The target was a YopX protein domain-containing protein from Bacteroidota, possibly a single domain of it. Its site was a largely helical surface, rich in charged and polar residues and bordered by a strand and loops.

Target sequence: MKTQSVWMSYDLGIKGDYPGLYKWLDTNEAKECGNSVTYFKYKFSSDVMTELINDLQENIEFKNGDRVYAIFKHKNNDGKISTVGKFIIGNRKASPWEGYAPIDEDILDQ

Starting antibody Fv: VH: QVKLVQSGAEVKKPGASVKVSCKASGYTSTHYFIAWVRQAPGQGLEWIGEIYPHNEKTNYAQKFQGRATMTADTSTSTVYMELSSLRSEDTAVYYCARIQVTGKNKDVWGQGTTVTVSS VL: DIQMTQSPSSLSASVGDRVTITCQASQDISNLLNWYQQKPGKAPKLLIYYANKLESGVPSRFSGSGSGTDYTFTISSLQPEDIATYYCQQLYSLPYTFGGGTKVEIK

Predicted structure:
């Protein structure tokens, strides 16, 4: 058995399976890391991503629009360790801060 | 196919303990709860508790807290439930089960283990 | 603990009849409820999960409905092989309690 540190954020709507999620987090000894963000050490046999996704889906009833994002270190085939971040449930949405930094309006003042 | 196979019937005297095993086969994942449920003769189903075999995290119904002890041996894919200080009211069929909580997997129940407590 | 009150405790019906069984939870369980069928000498078998979702391989004459505290299990047309005891179970909070069961018989 191998162990991997995982930071995980969740975005379940108002109808989300919070009882299932909270039981899963408690079972995996997750630590609260702020609003809807958790940290835990995840035990796995071969592939952390595949096992984590299957584990979550077997224990939490995800609804359409629910999202989970995970950050963990991954050892690739040549032995290098890199940080991986991805949505493991659901998809990335458009960034809500997009457009808050104005396009260079100084060009228009020319 | 996933199966849960339990140990055989037990006859015990009041005050003794019983330990029932539940062996899983056909699994590729170890991240699941195994629940224990009993059914006294002619009675309904009663949830005893559960174990997460991976880290042996347990949850017990209050009625069984202090009498039930669940353990796991992940090397043999086996979980155990021990019930101590047996009374005649503990006579029942004891089931282990992976109870379905999502649409991802099916429920799986062991065949049951009859425990008879008599003087 | 969440109490699950199941009614009726038994019923008799003819083949082809619509059968209705209810479970009432002592608090809102947010549709986290399973329905099981158990035949004598056998382990329970899941029919409905999440209050209204039919398990794969289960005949469509079985259905579940309800919300909050009140849940209903229905057999639209009773068949001879449906003779069994039926149980609900809440999965909202530990301990995951069962209803008292409903024994279904053919007249």
């Amino acid at each position: 058995m191998k162990t991997q540190s995982v930071w995980m954020s969740y975005d379940l709507g108002i109808k989300g399976d919070y009882p299932g999620l909270y039981k899963w987090l408690d079972t995996n000894e997750a630590k609260e890391c702020g609003n809807s963000v958790t940290y835990f050490k995840y035990k796995f046999s071969s592939d952390v991503m595949t096992e984590l996704i299957n584990d979550l889906q077997e224990n939490i009833e995800f609804k359409n629009g629910d999202r989970v994002y995970a950050i963990f270190k991954h050892k690739n085939n040549d032995g290098k360790i890199s940080t991986v971040g991805k949505f493991i449930i659901g998809n990335r949405k458009a960034s809500p801060w997009e457009g808050y930094a104005p396009i260079d309006e100084d060009i228009l003042d020319q | 196919q996933v199966k849960l196979v339990q140990s055989g019937a037990e006859v015990k005297k009041p005050g003794a303990s019983v330990k029932v095993s539940c062996k899983a086969s056909g699994y590729t994942s170890t991240h699941y709860f195994i629940a224990w449920v009993r059914q006294a003769p002619g009675q309904g189903l009663e949830w005893i508790g559960e174990i997460y075999p991976h880290n042996e995290k347990t949850n017990y119904a209050q009625k069984f807290q202090g009498r039930a002890t669940m353990t796991a041996d992940t090397s043999t894919s086996t979980v155990y439930m021990e019930l101590s200080s047996l009374r005649s009211e503990d006579t029942a069929v004891y089931y282990c089960a992976r109870i379905q909580v999502t649409g991802k997997n099916k429920d799986v129940w062991g065949q049951g283990t009859t425990v008879t407590v008599s003087s | 603990d969440i109490q699950m009150t199941q009614s009726p405790s038994s019923l008799s019906a003819s083949v082809g009849d619509r059968v209705t069984i209810t479970c009432q939870a002592s608090q809102d369980i947010s549709n986290l409820l399973n329905w099981y069928q158990q035949k004598p000498g056998k382990a329970p078998k899941l029919l409905i999960y999440y209050a209204n979702k039919l398990e794969s391989g289960v005949p469509s004459r079985f259905s579940g409905s309800g919300s909050g505290t009140d849940y209903t299990f229905t057999i639209s047309s009773l068949q001879p092989e449906d003779i069994a005891t039926y149980y609900c179970q809440q999965l909202y909070s530990l301990p995951y309690t069962f209803g008292g069961g409903t024994k279904v018989e053919i007249k």

All complexes were modelled, and all binding outcomes were predicted from them rather than measured. Binder residues carry H: (heavy) or L: (light), and target residues have no prefix. Numbering runs sequentially along each chain. Each trial was built on the reference, the best design up to that point.

## Trial 1: CDR-L3

L:p.Tyr92Phe changed a ring resting on Pro19, and L:p.Tyr96Arg replaced one that touched and hydrogen-bonded to Lys23. Modelled with the target, the variant seemed a much weaker binder. It had no reliable pose, but arginine beside Lys23 plausibly brought charge repulsion.

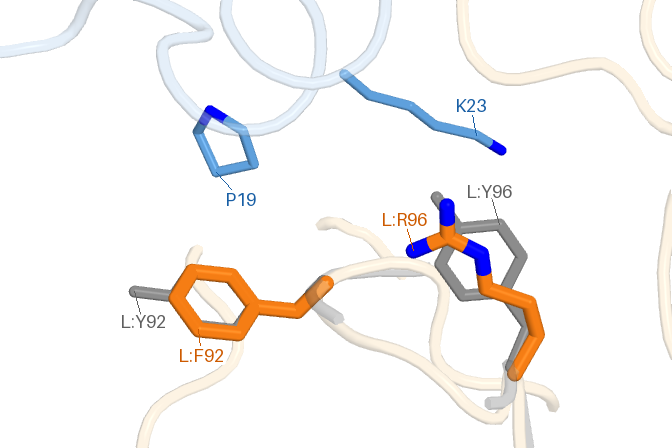
L:p.Tyr92Phe and L:p.Tyr96Arg overlaid on the reference pose near Pro19 and Lys23, with old side chains gray, new ones orange and target residues blue. Here and below, any dashes link polar atoms that lie close in one sampled model; a bond that most other predictions lack is treated as absent in the text.

## Trial 2: CDR-H1 and H3

H:p.Phe33Ile replaced a ring lying against Lys23 and Thr27. H:p.Thr102Ile replaced a threonine that touched Glu58 through Glu61 and hydrogen-bonded to the Glu58 backbone. Predicted engagement fell below the reference. The pose was uncertain, though losing either the ring or the hydroxyl could have mattered.

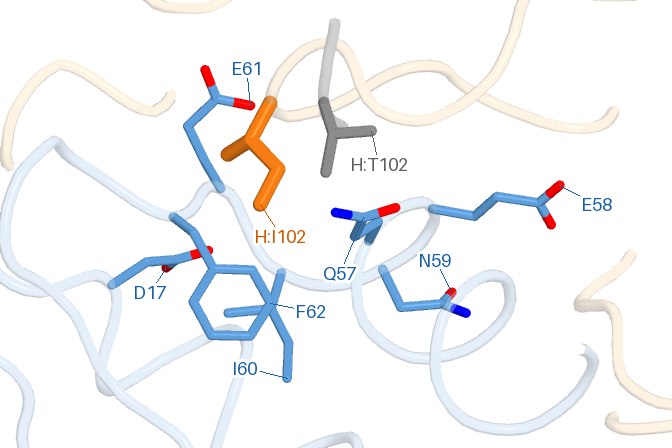
H:p.Thr102Ile overlaid on the reference pose near Asp17 and Gln57 through Phe62.

## Trial 3: CDR-H1 and H2

H:p.Phe33Leu removed the same ring, and H:p.Glu50Phe removed the salt-bridge partner of Lys23. The variant was predicted to be by far the weaker binder. It could not be placed confidently; leaving the lysine without its countercharge was one likely cost.

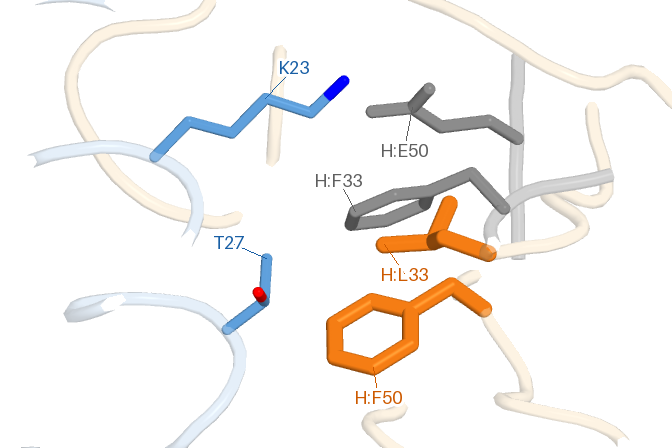
H:p.Phe33Leu and H:p.Glu50Phe beside Lys23 and Thr27.

## Trial 4: CDR-H1

H:p.His31Phe replaced a histidine touching Asp55, and H:p.Phe33Tyr added a hydroxyl to the ring on Lys23 and Thr27. In the model, this appeared a much stronger binder, and it became the reference.

H:Phe31 lay along Glu51, Asn54, Asp55 and Glu58, its backbone hydrogen-bonded to Asn59. H:Tyr33 kept the old packing and added a hydrogen bond to Thr27. Elsewhere, H:His54 traded its Met1 contact for a hydrogen bond to Tyr42, H:Tyr52 settled against Asp55 and H:Val101 reached Lys23, while the salt bridge from L:Lys53 to Glu61 disappeared. Even a polar helix offers side-chain carbon atoms, which phenylalanine probably covered well, but neither mutation could be credited alone.

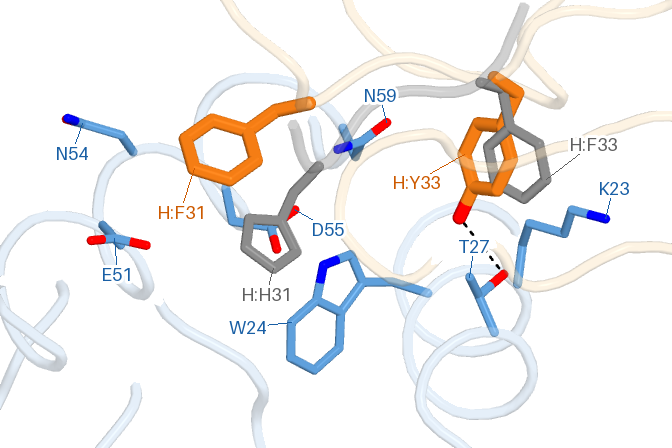
H:p.His31Phe and H:p.Phe33Tyr with Lys23, Thr27, Glu51, Asn54, Asp55 and Asn59.

## Trial 5: CDR-H1 and L3

H:p.Phe31Ile replaced the ring along the Glu51 to Glu58 helix, and L:p.Tyr96Phe removed the hydroxyl bonded to Lys23. Computed engagement dropped sharply, and no dependable pose emerged. Branched isoleucine may have covered the helix poorly, and phenylalanine could not supply the hydrogen bond.

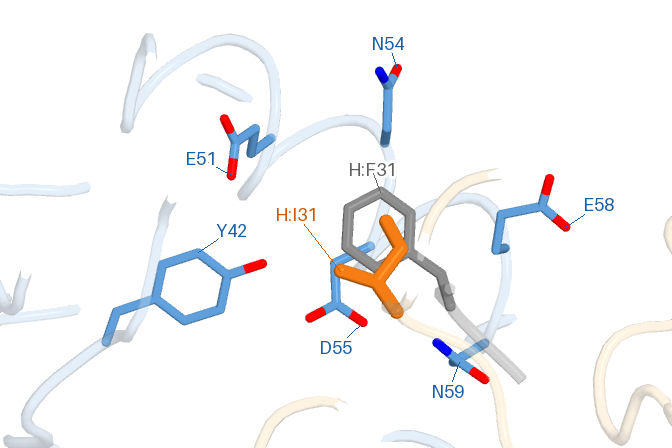
H:p.Phe31Ile near Glu51, Asn54, Asp55 and Glu58.

## Trial 6: CDR-H1

H:p.Phe31Trp enlarged the ring on that helix, while H:p.Tyr33Ala removed the one on Lys23 and Thr27. The variant was expected to bind far more weakly than the reference. Its placement was unresolved, but alanine probably left a gap, and tryptophan may have been too bulky.

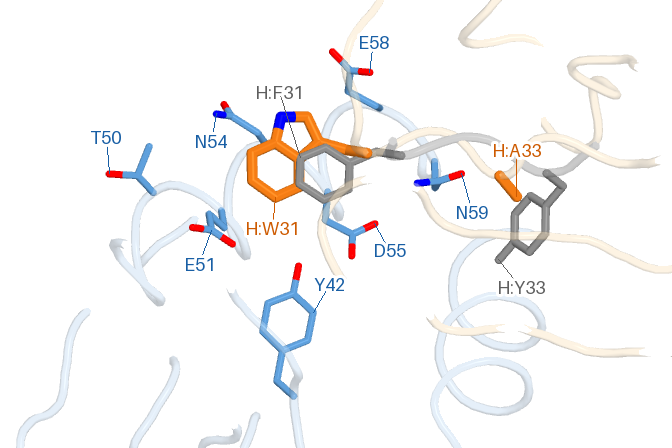
The H:p.Phe31Trp and H:p.Tyr33Ala variant near Tyr42, Glu51, Asp55 and Glu58.

## Trial 7: CDR-H2 and H3

H:p.Tyr52Arg replaced a tyrosine that touched Thr27, Asp55 and Asn59 and hydrogen-bonded to the latter two. H:p.Gly103Ala changed a residue with no stable contact. The modelled variant seemed much weaker and lacked a trustworthy pose. Flexible arginine may have substituted poorly for the rigid ring, or alanine may have strained the loop.

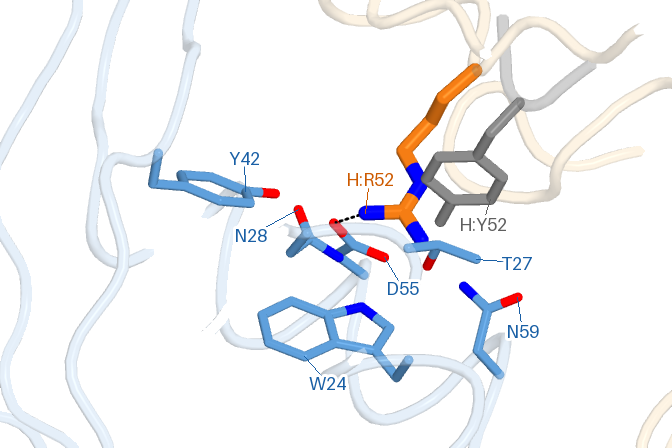
H:p.Tyr52Arg among Trp24, Thr27, Asp55 and Asn59.

## Trial 8: CDR-H1 and L3

H:p.Tyr32Asp changed a residue without persistent target contact, and L:p.Tyr96Phe removed the hydroxyl that met Lys23. Predicted engagement was greatly reduced, with the pose left uncertain. Besides the missing hydroxyl, a new negative charge near the acidic helix may have hurt.

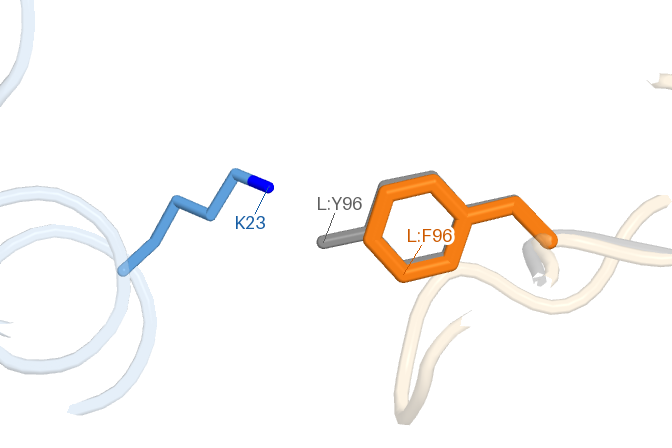
L:p.Tyr96Phe overlaid on the reference pose beside Lys23.

## Trial 9: CDR-H2 and H3

H:p.His54Arg replaced a histidine hydrogen-bonded to Tyr42 and the Lys43 backbone, and H:p.Thr102Ile replaced a threonine now resting on Asp17. The variant was computed to be much the weaker binder.

Yet H:Arg54 kept those bonds and added salt bridges to Glu51 and Asp55, while H:Ile102 touched Asp17 and Glu61. Losses elsewhere may have outweighed these gains: H:Val101 left Pro19 and Lys23, and H:Tyr52 lost its bond to Asn59.

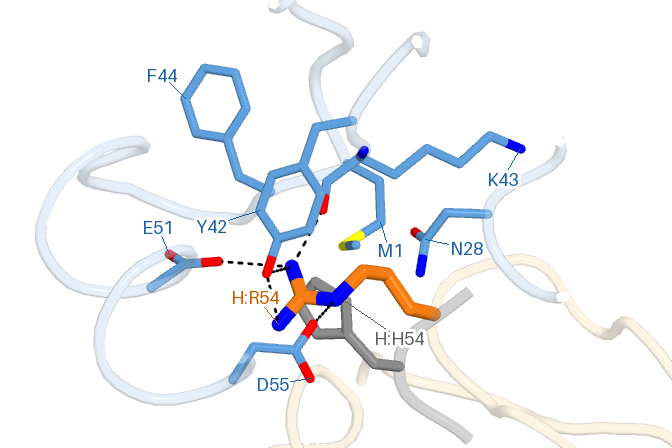
H:p.His54Arg with Tyr42, Lys43, Glu51 and Asp55.

## Trial 10: CDR-H1 and L1

H:p.Tyr33Lys replaced the ring on Lys23 and Thr27, and L:p.Leu32Phe enlarged a side chain touching Pro19. Once modelled, the variant appeared a far weaker binder. No convincing pose was found; repulsion from Lys23 and crowding at Pro19 were both possible.

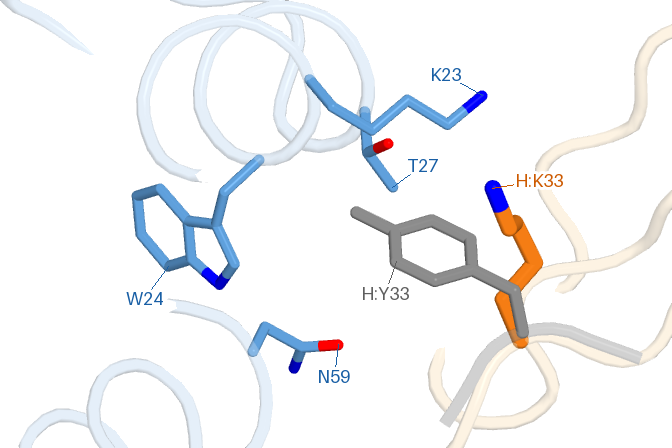
H:p.Tyr33Lys overlaid on the reference pose near Lys23, Trp24, Thr27 and Asn59.

## Trial 11: CDR-H2 and L3

H:p.His54Phe replaced the hydrogen-bond partner of Tyr42 and Lys43, and L:p.Tyr96Trp replaced a partner of Lys23. Predicted engagement fell far below the reference. The contacts could not be read reliably, but both mutations put larger rings where precisely placed polar groups may have been needed.

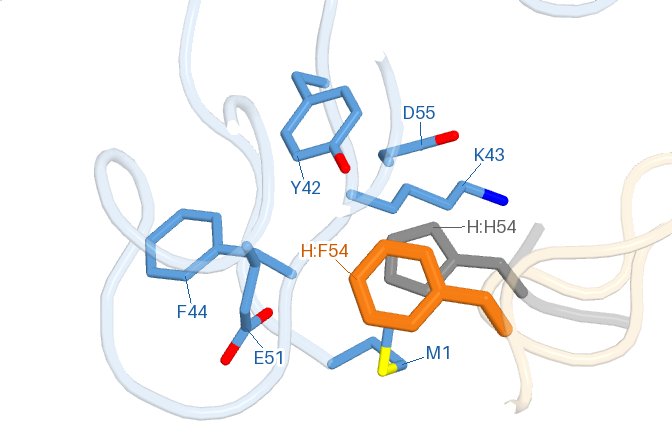
H:p.His54Phe near Met1, Tyr42, Lys43 and Phe44.

## Trial 12: CDR-H1 and H3

H:p.Phe31Tyr added a hydroxyl to the ring on the acidic helix, and H:p.Ile99Leu changed a residue with no lasting target contact. The variant was predicted to be the weaker binder.

H:Tyr31 retained the phenylalanine's contacts and H:Leu99 gained none, but H:Val101 lost Pro19 and Lys23. The leucine may have shifted CDR-H3, although a cost from the hydroxyl could not be excluded.

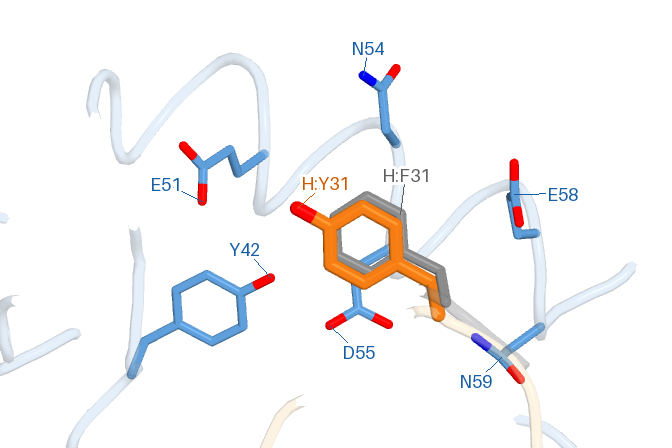
H:p.Phe31Tyr beside Glu51, Asn54, Asp55 and Glu58.

## Trial 13: CDR-H2

H:p.Lys57Leu replaced a lysine that touched Thr27 and formed a salt bridge with Glu29. H:p.Asn59Asp changed a residue that only grazed Lys23. The modelled variant seemed much weaker.

H:Leu57 kept only Thr27, and H:Asp59 found no steady partner. Hydrogen bonds from H:Asn55 to the Thr27 backbone and from L:Tyr96 to Lys23 vanished, though H:Lys104 reached Glu58. Making this loop more negative near Glu29 probably disturbed its polar network.

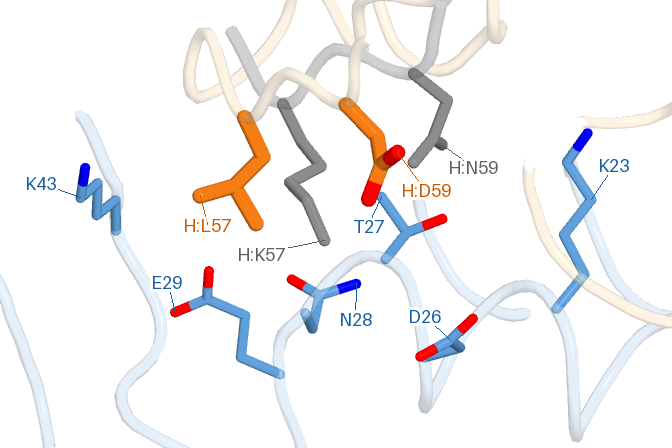
H:p.Lys57Leu and H:p.Asn59Asp near Lys23, Asp26, Thr27 and Glu29.

## Trial 14: CDR-H1 and H3

H:p.Phe31Gln removed the ring from the acidic helix, and H:p.Gly103Tyr replaced a glycine without stable contacts. Computed engagement was heavily reduced.

H:Gln31 kept Asp55 and Asn59 and hydrogen-bonded to Tyr42, but lost Glu51, Asn54 and Glu58. H:Tyr103 merely brushed Glu61. The new bond apparently could not offset reduced packing, a less flexible loop, or both.

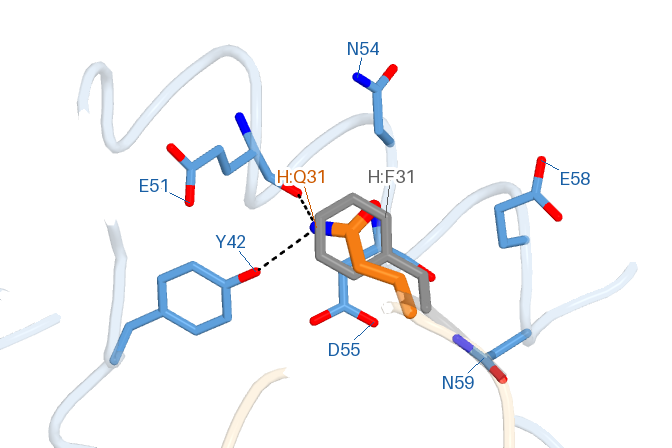
H:p.Phe31Gln with Tyr42, Glu51, Asp55 and Asn59.

## Trial 15: CDR-H1 and H3

H:p.Ser29Thr changed a residue with no consistent target contact, and H:p.Val101Ile lengthened a side chain on Pro19 and Lys23. The variant was predicted to be the stronger binder and became the reference.

H:Thr29 gained no partner, H:Ile101 kept the same ones, and H:Tyr52 stopped packing against Asp55. The contacts alone did not explain the gain, though isoleucine may have fitted more snugly against the proline ring and the lysine's carbon chain.

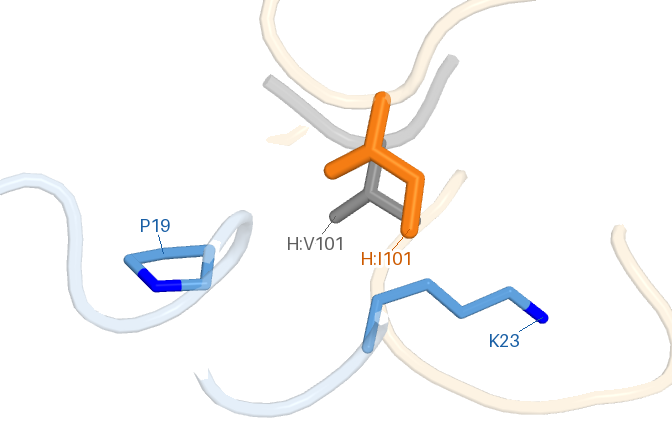
H:p.Val101Ile against Pro19 and Lys23.

## Trial 16: CDR-H3 and L3

H:p.Ile101Leu reshaped the side chain on Pro19 and Lys23, and L:p.Leu94Tyr replaced one that scarcely reached Lys23. In the model, binding seemed about the same, and the reference was kept.

H:Leu101 held both contacts, while L:Tyr94 only skimmed Lys23 and Asp26. H:Tyr33 and L:Tyr96 lost their hydrogen bonds. New packing by H:Tyr33 and H:Tyr52, and a bond from H:Thr102 to Asp17, may have compensated.

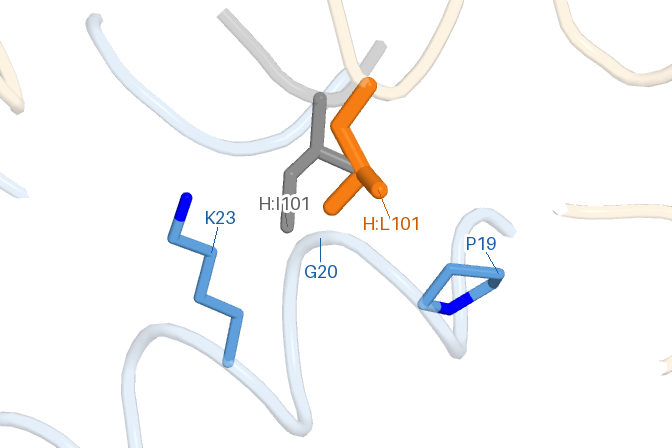
H:p.Ile101Leu beside Pro19, Gly20 and Lys23.

## Final design

The best design came from trial 15 and carried H:p.Ser29Thr, H:p.His31Phe, H:p.Phe33Tyr and H:p.Val101Ile. It was predicted to bind far better than the start, with a confidently modelled interface.

Final sequences: VH: QVKLVQSGAEVKKPGASVKVSCKASGYTTTFYYIAWVRQAPGQGLEWIGEIYPHNEKTNYAQKFQGRATMTADTSTSTVYMELSSLRSEDTAVYYCARIQITGKNKDVWGQGTTVTVSS VL: DIQMTQSPSSLSASVGDRVTITCQASQDISNLLNWYQQKPGKAPKLLIYYANKLESGVPSRFSGSGSGTDYTFTISSLQPEDIATYYCQQLYSLPYTFGGGTKVEIK

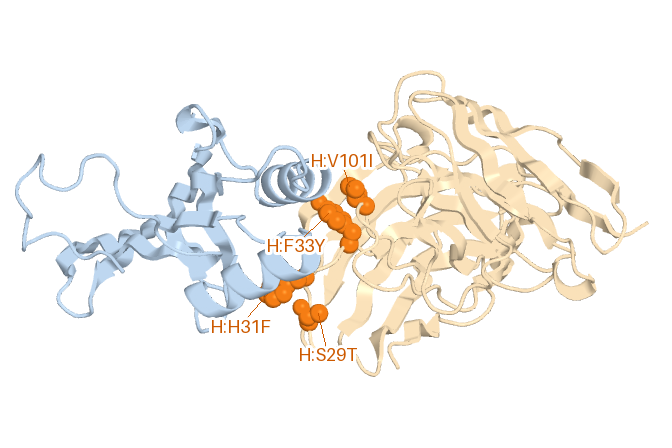
The final complex, with the target pale blue, the binder pale orange and the mutated side chains as orange spheres.

## What the predictions favored

The predictions favored an interface led by the heavy chain: phenylalanine at H:31 along the acidic helix, tyrosine at H:33 over Lys23 and Thr27, and a branched hydrophobic residue such as isoleucine at H:101, joining L:Leu32 at Pro19.

Polar partners completed the site. H:Glu50 and L:Tyr96 met Lys23, H:Tyr52 bonded to Asp55 and Asn59, H:His54 to Tyr42 and the Lys43 backbone, and H:Lys57 paired with Glu29.

Because mutations came in pairs, these individual preferences remained inferences. The predictions disfavored variants that removed the rings at H:31 or H:33, put positive charge beside Lys23, replaced H:Gly103, or exchanged those polar partners, even for additional salt bridges.